User: The target is a DUF7742 domain-containing protein from Amylibacter.

Target sequence: MRRIIHSDIVAAARVLLCVPTEQRDQMITTLFEIAHLGDKLRRRLGRKNLLFGDGTLRGAACLFEMKPQRNMSDIEFGQCFLMVLAKMQDKMRAHQARKLHKNL

Starting minibinder: QDKRYTVEEYRAKKGDREAVLVVYRDEKEPNRVYVKLKIKDKNGKWPIYIKAKVPKEDLEEVKETAELLLDIIQ

Computed backbone of the complex, before any changes:
């Protein structure tokens, strides 16, 4: 997937606000997978895919219903934002672990 | 009178993975189709689920996307 910036995390969190709490982990996993596949499709096609977006996390998020951005002090929005960050951290740790294996 | 949409289902497999594309056609909107695309892997991991309303001429690109995803996911 393409580089994640702050606006990508905000967009994903705005999607999670539309999703019941118990379904949010599944939704965020889906958003990251769509962005990953969208980037691979974009690279093969030479343009964004009409179904998967442009390979950014915000492009994947825009495929779903989104609520307006809230203040970072809003507990629910802050929780959704943290969930997106946590998923991103998990993916970065897994990527780093693979690099260490390749160097051994 | 009850108007109904037609439903067509397309499946593609590669190994233990499967893409399922469902196309809904509304007679009142003949130039657009509603598509649902699901991708399932052999382990039952997170199925990809995309919904969109697209021009009917884009349907072939949607089908190609489904087949490309089977190659890319593997």
């Amino acid at each position: 997937m393409r580089r994640i910036i702050h606006s990508d995390i905000v967009a994903a969190a705005r999607v999670l606000l539309c999703v019941p709490t118990e379904q949010r982990d599944q939704m965020i996993t889906t958003l990251f997978e769509i962005a990953h596949l969208g980037d691979k499709l974009r690279r093969r096609l030479g343009r964004k895919n009409l179904l998967f977006g442009d390979g950014t996390l915000r492009g994947a998020a825009c495929l779903f219903e989104m609520k307006p951005q809230r203040n970072m002090s809003d507990i629910e929005f802050g929780q959704c934002f943290l969930m997106v960050l946590a998923k991103m951290q998990d993916k970065m740790r897994a990527h780093q672990a693979r690099k260490l294996h390749k160097n051994l | 009178q009850d108007k109904r949409y037609t439903v067509e289902e397309y499946r593609a497999k590669k190994g233990d993975r499967e893409a399922v594309l469902v196309v809904y056609r509304d007679e009142k909107e003949p130039n657009r189709v509603y598509v649902k695309l699901k991708i399932k892997d052999k382990n039952g991991k997170w199925p990809i689920y995309i919904k969109a309303k697209v021009p009917k001429e884009d349907l072939e690109e949607v089908k190609e996307t489904a087949e490309l995803l089977l190659d890319i996911i593997q």

Advisor: Every structure and binding outcome here comes from prediction, with nothing measured.

User: How does a binder mutant with Thr65Met and Leu69Tyr fare?

Advisor: It is predicted to be strongly deleterious. In the starting binder's helix, Thr65 hydrogen-bonds to target Asn49 and packs against Leu41 and Phe52, while Leu69 meets target Leu37, Leu41 and Phe52. The mutant has no reliable bound pose. Larger side chains may crowd this hydrophobic patch, though either substitution could be responsible.

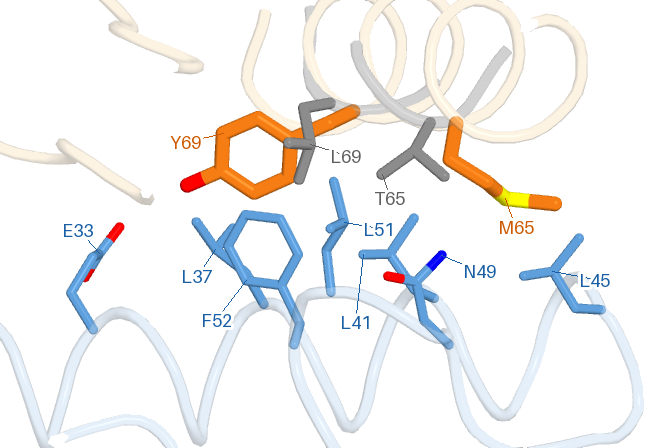
Thr65Met and Leu69Tyr are overlaid on the parent's pose near target Leu37, Leu41, Asn49 and Phe52, with old side chains gray, new ones orange and target residues blue. Each close-up shows one of several predicted models, with close polar atoms joined by dashes; the description keeps to bonds found in a majority of the models.

User: What about Lys45Pro with Ile73Ala?

Advisor: This pair is predicted to be beneficial and becomes the parent. Both sit in binder loops. Lys45 has no stable contact, whereas Pro45 grazes target Thr29. Ile73 rests on target Leu37, while Ala73 makes a backbone hydrogen bond to Lys40. Binder Ile48 also loses contact with target Leu37 and Phe52. Proline may stiffen its loop and alanine may let the tail settle, but their contributions cannot be separated.

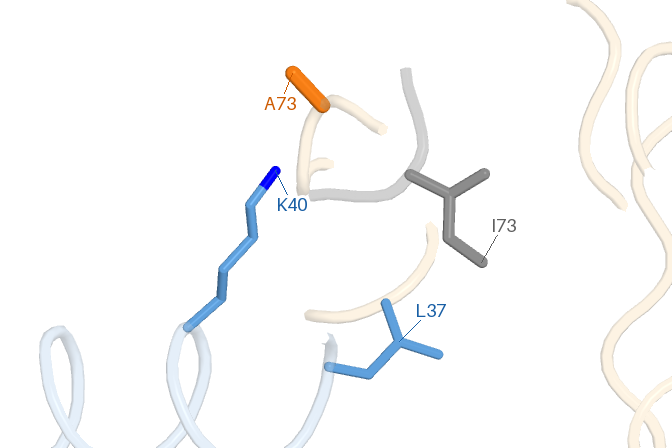
Ile73Ala is shown with target Leu37 and Lys40.

User: And Glu61Thr with Ala73Val?

Advisor: The prediction is strongly deleterious. Glu61, on the binder helix, forms a salt bridge with target Arg47 and leans on Leu50. Short, uncharged threonine only brushes Asn49 and Leu50. Val73 trades the backbone bond to target Lys40 for packing on Leu37. Either lost polar interaction could matter.

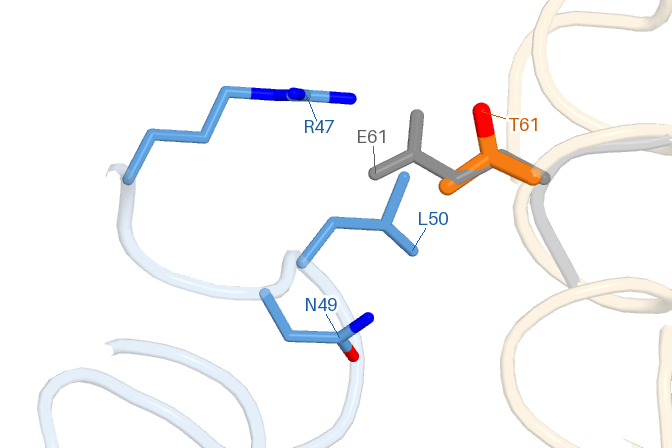
Glu61Thr is shown with target Arg47, Asn49 and Leu50.

User: What happens with Glu61Leu and Leu68Met?

Advisor: Together they are predicted to be highly deleterious, leaving no dependable pose. Leucine cannot replace Glu61's charge pairing with target Arg47. Further along the helix, methionine puts a more flexible chain where Leu68 fits against target Leu41 and Leu45, which may add to the cost.

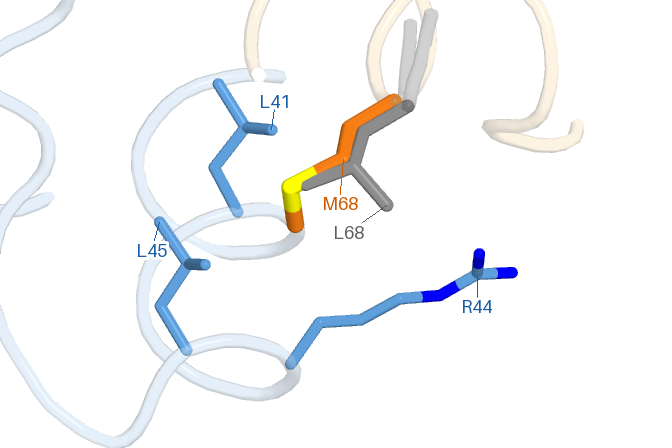
Leu68Met is overlaid on the parent's pose beside target Leu41, Arg44 and Leu45.

User: What does Thr65Arg do alone?

Advisor: It is predicted to be severely deleterious. The parent's Thr65 hydrogen-bonds to target Asn49 and nestles against Leu51 and Phe52; with arginine, no convincing complex emerges. A long, charged side chain probably fits poorly in this snug, largely nonpolar site.

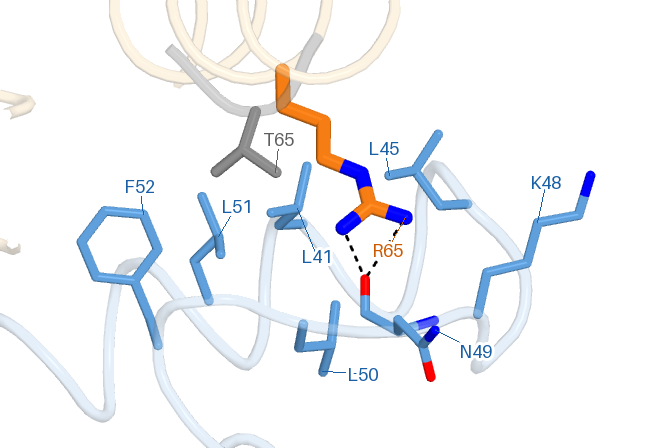
Thr65Arg is shown among target Leu41, Asn49, Leu51 and Phe52.

User: How about Ile50Val with Val62Met?

Advisor: That mutant is predicted to be deleterious. Ile50, on the binder's fourth strand, reaches target Ile34, Leu51 and Phe52, but valine, one carbon smaller, loses Ile34. On the helix, Met62 keeps valine's contact with target Leu51 and adds Leu50, and binder Leu37 gains target Leu51. The additions may not make up for losing Ile34, or methionine may itself fit badly.

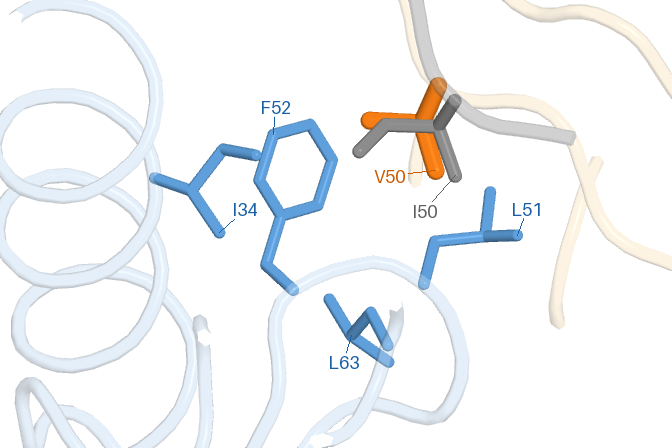
Ile50Val is shown with target Ile34, Leu51, Phe52 and Leu63.

User: What of Ala52Gly and Leu68Phe?

Advisor: These are predicted to be strongly deleterious, and the binder has no credible placement. Ala52, also on the fourth strand, only skims target Leu51, but glycine can destabilize a strand. Phenylalanine may be too bulky for Leu68's spot against target Leu41 and Leu45.

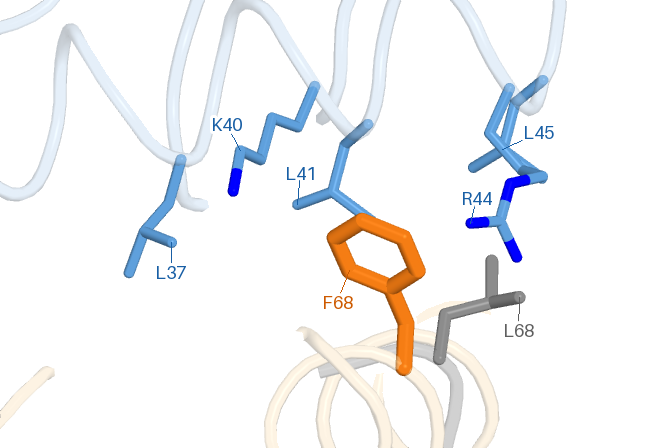
Leu68Phe is shown near target Leu41, Arg44 and Leu45.

User: Where do Glu61His and Asp71Asn lead?

Advisor: To a mutant predicted to be highly deleterious, with an uncertain pose. Histidine is mostly uncharged and a poor stand-in for Glu61 opposite target Arg47. Asp71, late in the binder helix, has only slight contact with target Arg44. Both substitutions remove negative charge near an arginine, plausibly weakening attraction.

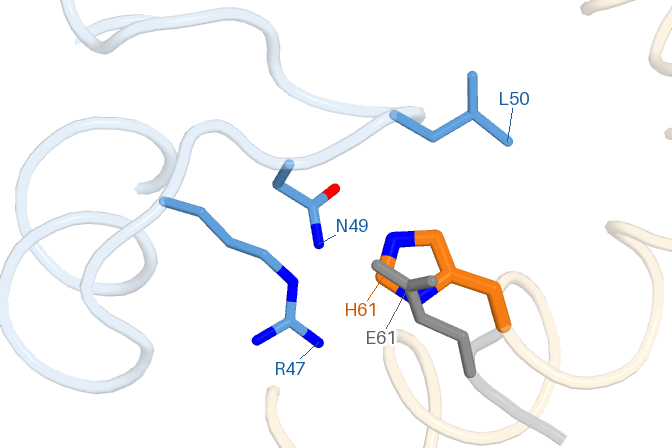
Glu61His is shown with target Arg47, Asn49 and Leu50.

User: And Ala52Leu with Glu61Trp?

Advisor: The combination is predicted to be severely deleterious, with no trustworthy pose. Leucine enlarges a light contact with target Leu51, and tryptophan replaces Arg47's salt-bridge partner with a bulky ring. The repeated losses suggest Glu61 matters, although each involves a second substitution.

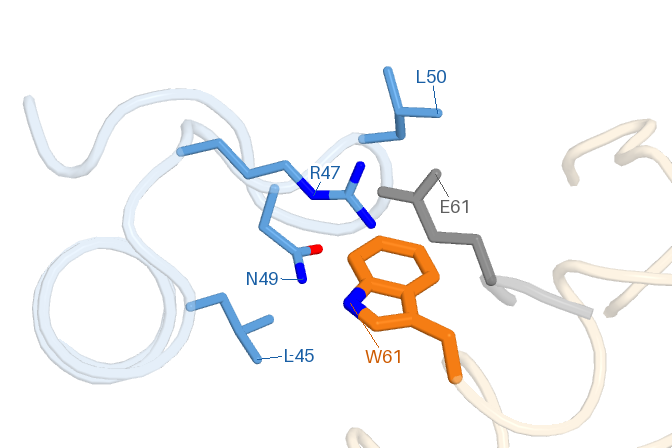
Glu61Trp is shown with target Leu45, Arg47, Asn49 and Leu50.

User: What is the effect of Ile72Val?

Advisor: Valine here is predicted to be deleterious. Ile72, just past the binder helix, packs against target Lys40 and Leu41. Val72 keeps Lys40 and adds a backbone hydrogen bond to it, but no longer reaches Leu41. That hydrophobic contact seems to be worth more than the new bond.

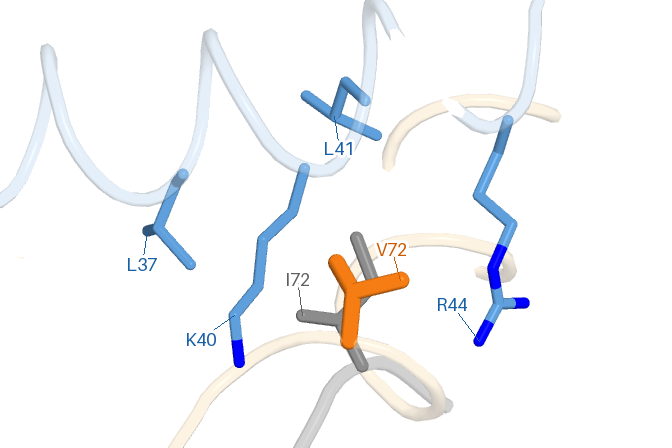
Ile72Val is shown with target Leu37, Lys40, Leu41 and Arg44.

User: How do Pro45Ala and Leu69Thr compare with the parent?

Advisor: They are predicted to be strongly deleterious. Ala45 loses proline's faint contact with target Thr29. Of Leu69's target partners, Leu37, Leu41 and Phe52, the smaller and more polar threonine retains only Phe52. Binder Leu68 also loses Leu41, the backbone bond to Lys40 shifts from binder Ala73 to Ile72, and Ile48 regains target Leu37. Thinner packing around the helix is a likely cause, though the loop substitution may contribute.

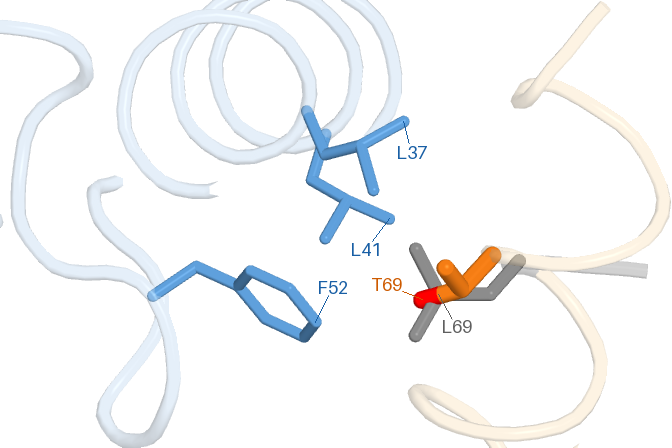
Leu69Thr is shown with target Leu37, Leu41 and Phe52.

User: What about Trp46Tyr?

Advisor: It is predicted to be beneficial and is carried forward as the new parent. In its binder loop, Trp46 rests on target Thr29. Tyrosine keeps that contact, adds Gln26 and hydrogen-bonds to Asp25. A smaller ring tipped with a hydroxyl appears to suit this polar stretch of target helix.

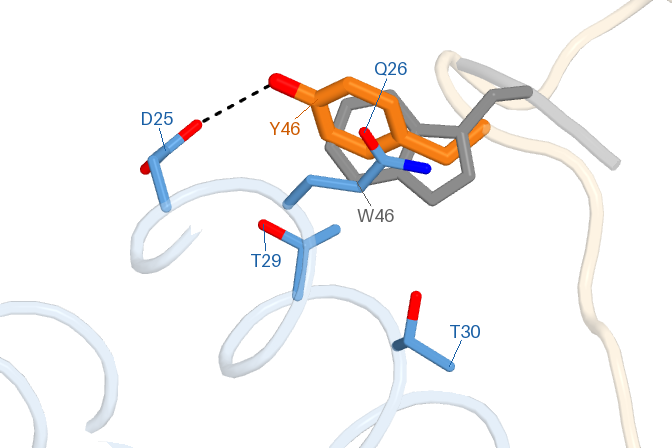
Trp46Tyr is shown with target Asp25, Gln26, Thr29 and Thr30.

User: What does Ala52Lys do?

Advisor: This substitution is predicted to be neutral, so the parent keeps alanine. Where Ala52 grazes target Leu51, lysine packs against it and hydrogen-bonds to the Leu50 backbone. Binder Ile48 also picks up target Thr30. The added contacts bring no clear gain, perhaps because holding a flexible lysine still has a cost.

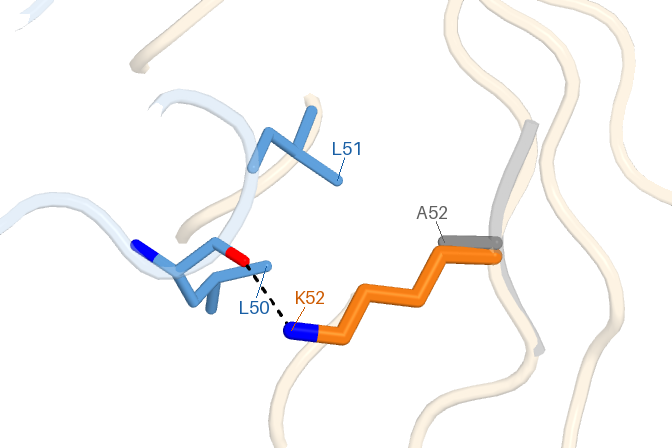
Ala52Lys is shown with target Leu50 and Leu51.

User: And Ala52Ile with Ile72Tyr?

Advisor: That pairing is predicted to be highly deleterious and yields no reliable pose. Tyrosine may not fit Ile72's place against target Lys40 and Leu41. Binder position 52 tolerates lysine, so length alone is an unlikely problem beside target Leu51, but branched isoleucine could still be at fault.

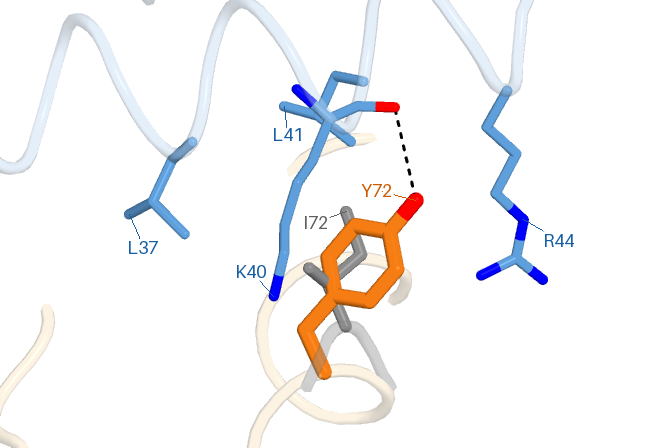
Ile72Tyr is shown with target Leu37, Lys40, Leu41 and Arg44.

User: How does Thr65Leu with Leu69Met turn out?

Advisor: It is predicted to be strongly deleterious. Leu65 packs against target Leu41, Asn49 and Leu51, but loses threonine's hydrogen bond to Asn49 and its contact with Phe52. Met69 keeps all of leucine's partners, and binder Ile39 gains target Phe52. With so much packing retained, the contacts explain the size of the drop only partly; the missing hydrogen bond is one candidate.

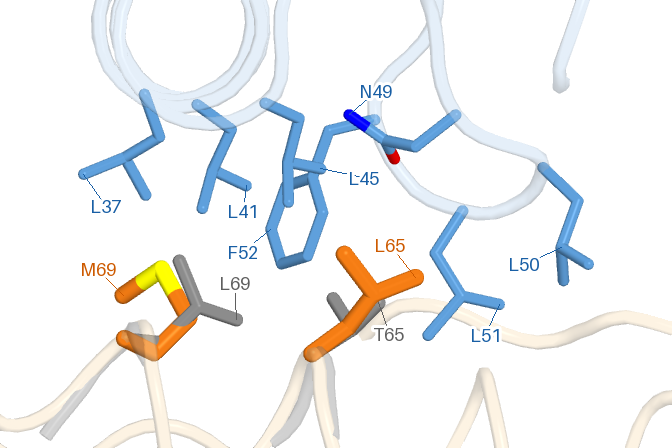
Thr65Leu and Leu69Met are shown with target Leu37, Leu41, Asn49, Leu51 and Phe52.

User: What about Gly44Lys with Ala73Asp?

Advisor: The pair is predicted to be beneficial and is kept. Loop residue Gly44 has no lasting contact, while lysine packs against target Glu33 and forms a salt bridge with it. Asp73 replaces alanine's backbone bond to target Lys40 with a salt bridge, and both touches and hydrogen-bonds to His36. Binder Tyr46 also gains packing on target Asp25. Each new charge meets an opposite one, which probably helps, though neither is tested alone.

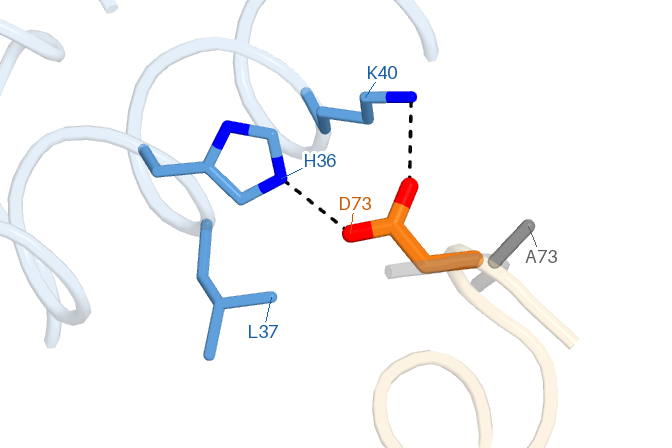
Ala73Asp is shown with target His36, Leu37 and Lys40.

User: Which design is best overall?

Advisor: That latest mutant, which differs from the start by Gly44Lys, Lys45Pro, Trp46Tyr and Ile73Asp. It is predicted to be far better than the starting design, with a confidently modelled interface.

Final sequence: QDKRYTVEEYRAKKGDREAVLVVYRDEKEPNRVYVKLKIKDKNKPYPIYIKAKVPKEDLEEVKETAELLLDIDQ

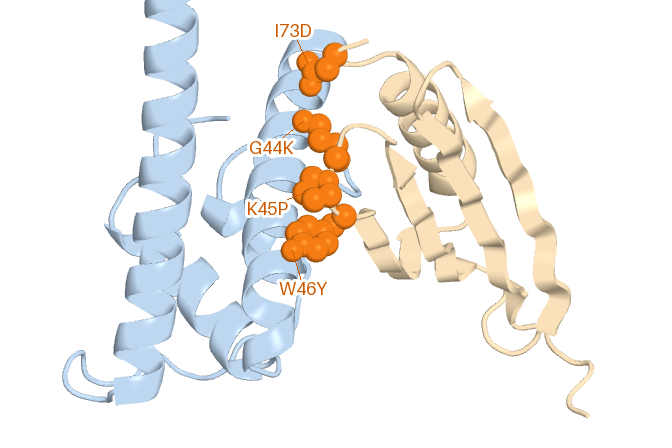
The whole final complex is shown with the target pale blue, the binder pale orange and side chains that differ from the start as orange spheres.

User: What does this target want from a binder?

Advisor: The predictions favor a closely fitted hydrophobic center bordered by matched polar groups. Binder Leu37, Ile48, Ile50, Val62, Leu68, Leu69 and Ile72 supply medium-sized aliphatic side chains to the surface around target Ile34, Leu37, Leu41, Leu45, Leu51 and Phe52. Within that center, binder position 65 favors small, polar threonine, bonded to target Asn49.

Around it, the favored binder residues are Glu61 opposite target Arg47, Lys44 opposite Glu33, Asp73 beside His36 and Lys40, and Tyr46 reaching Asp25. Pro45 accompanies an improvement, and position 52 accepts alanine or lysine.

The predictions argue against larger side chains at binder position 65, aromatic rings at 68, 69 or 72, shorter side chains at 50, 69 or 72, and losing the negative charge at 61. Only Thr65Arg and Ile72Val support these warnings in isolation; the rest come from paired substitutions. All the predicted gains come from the binder's loops, where new polar contacts form while the central side chains stay unchanged.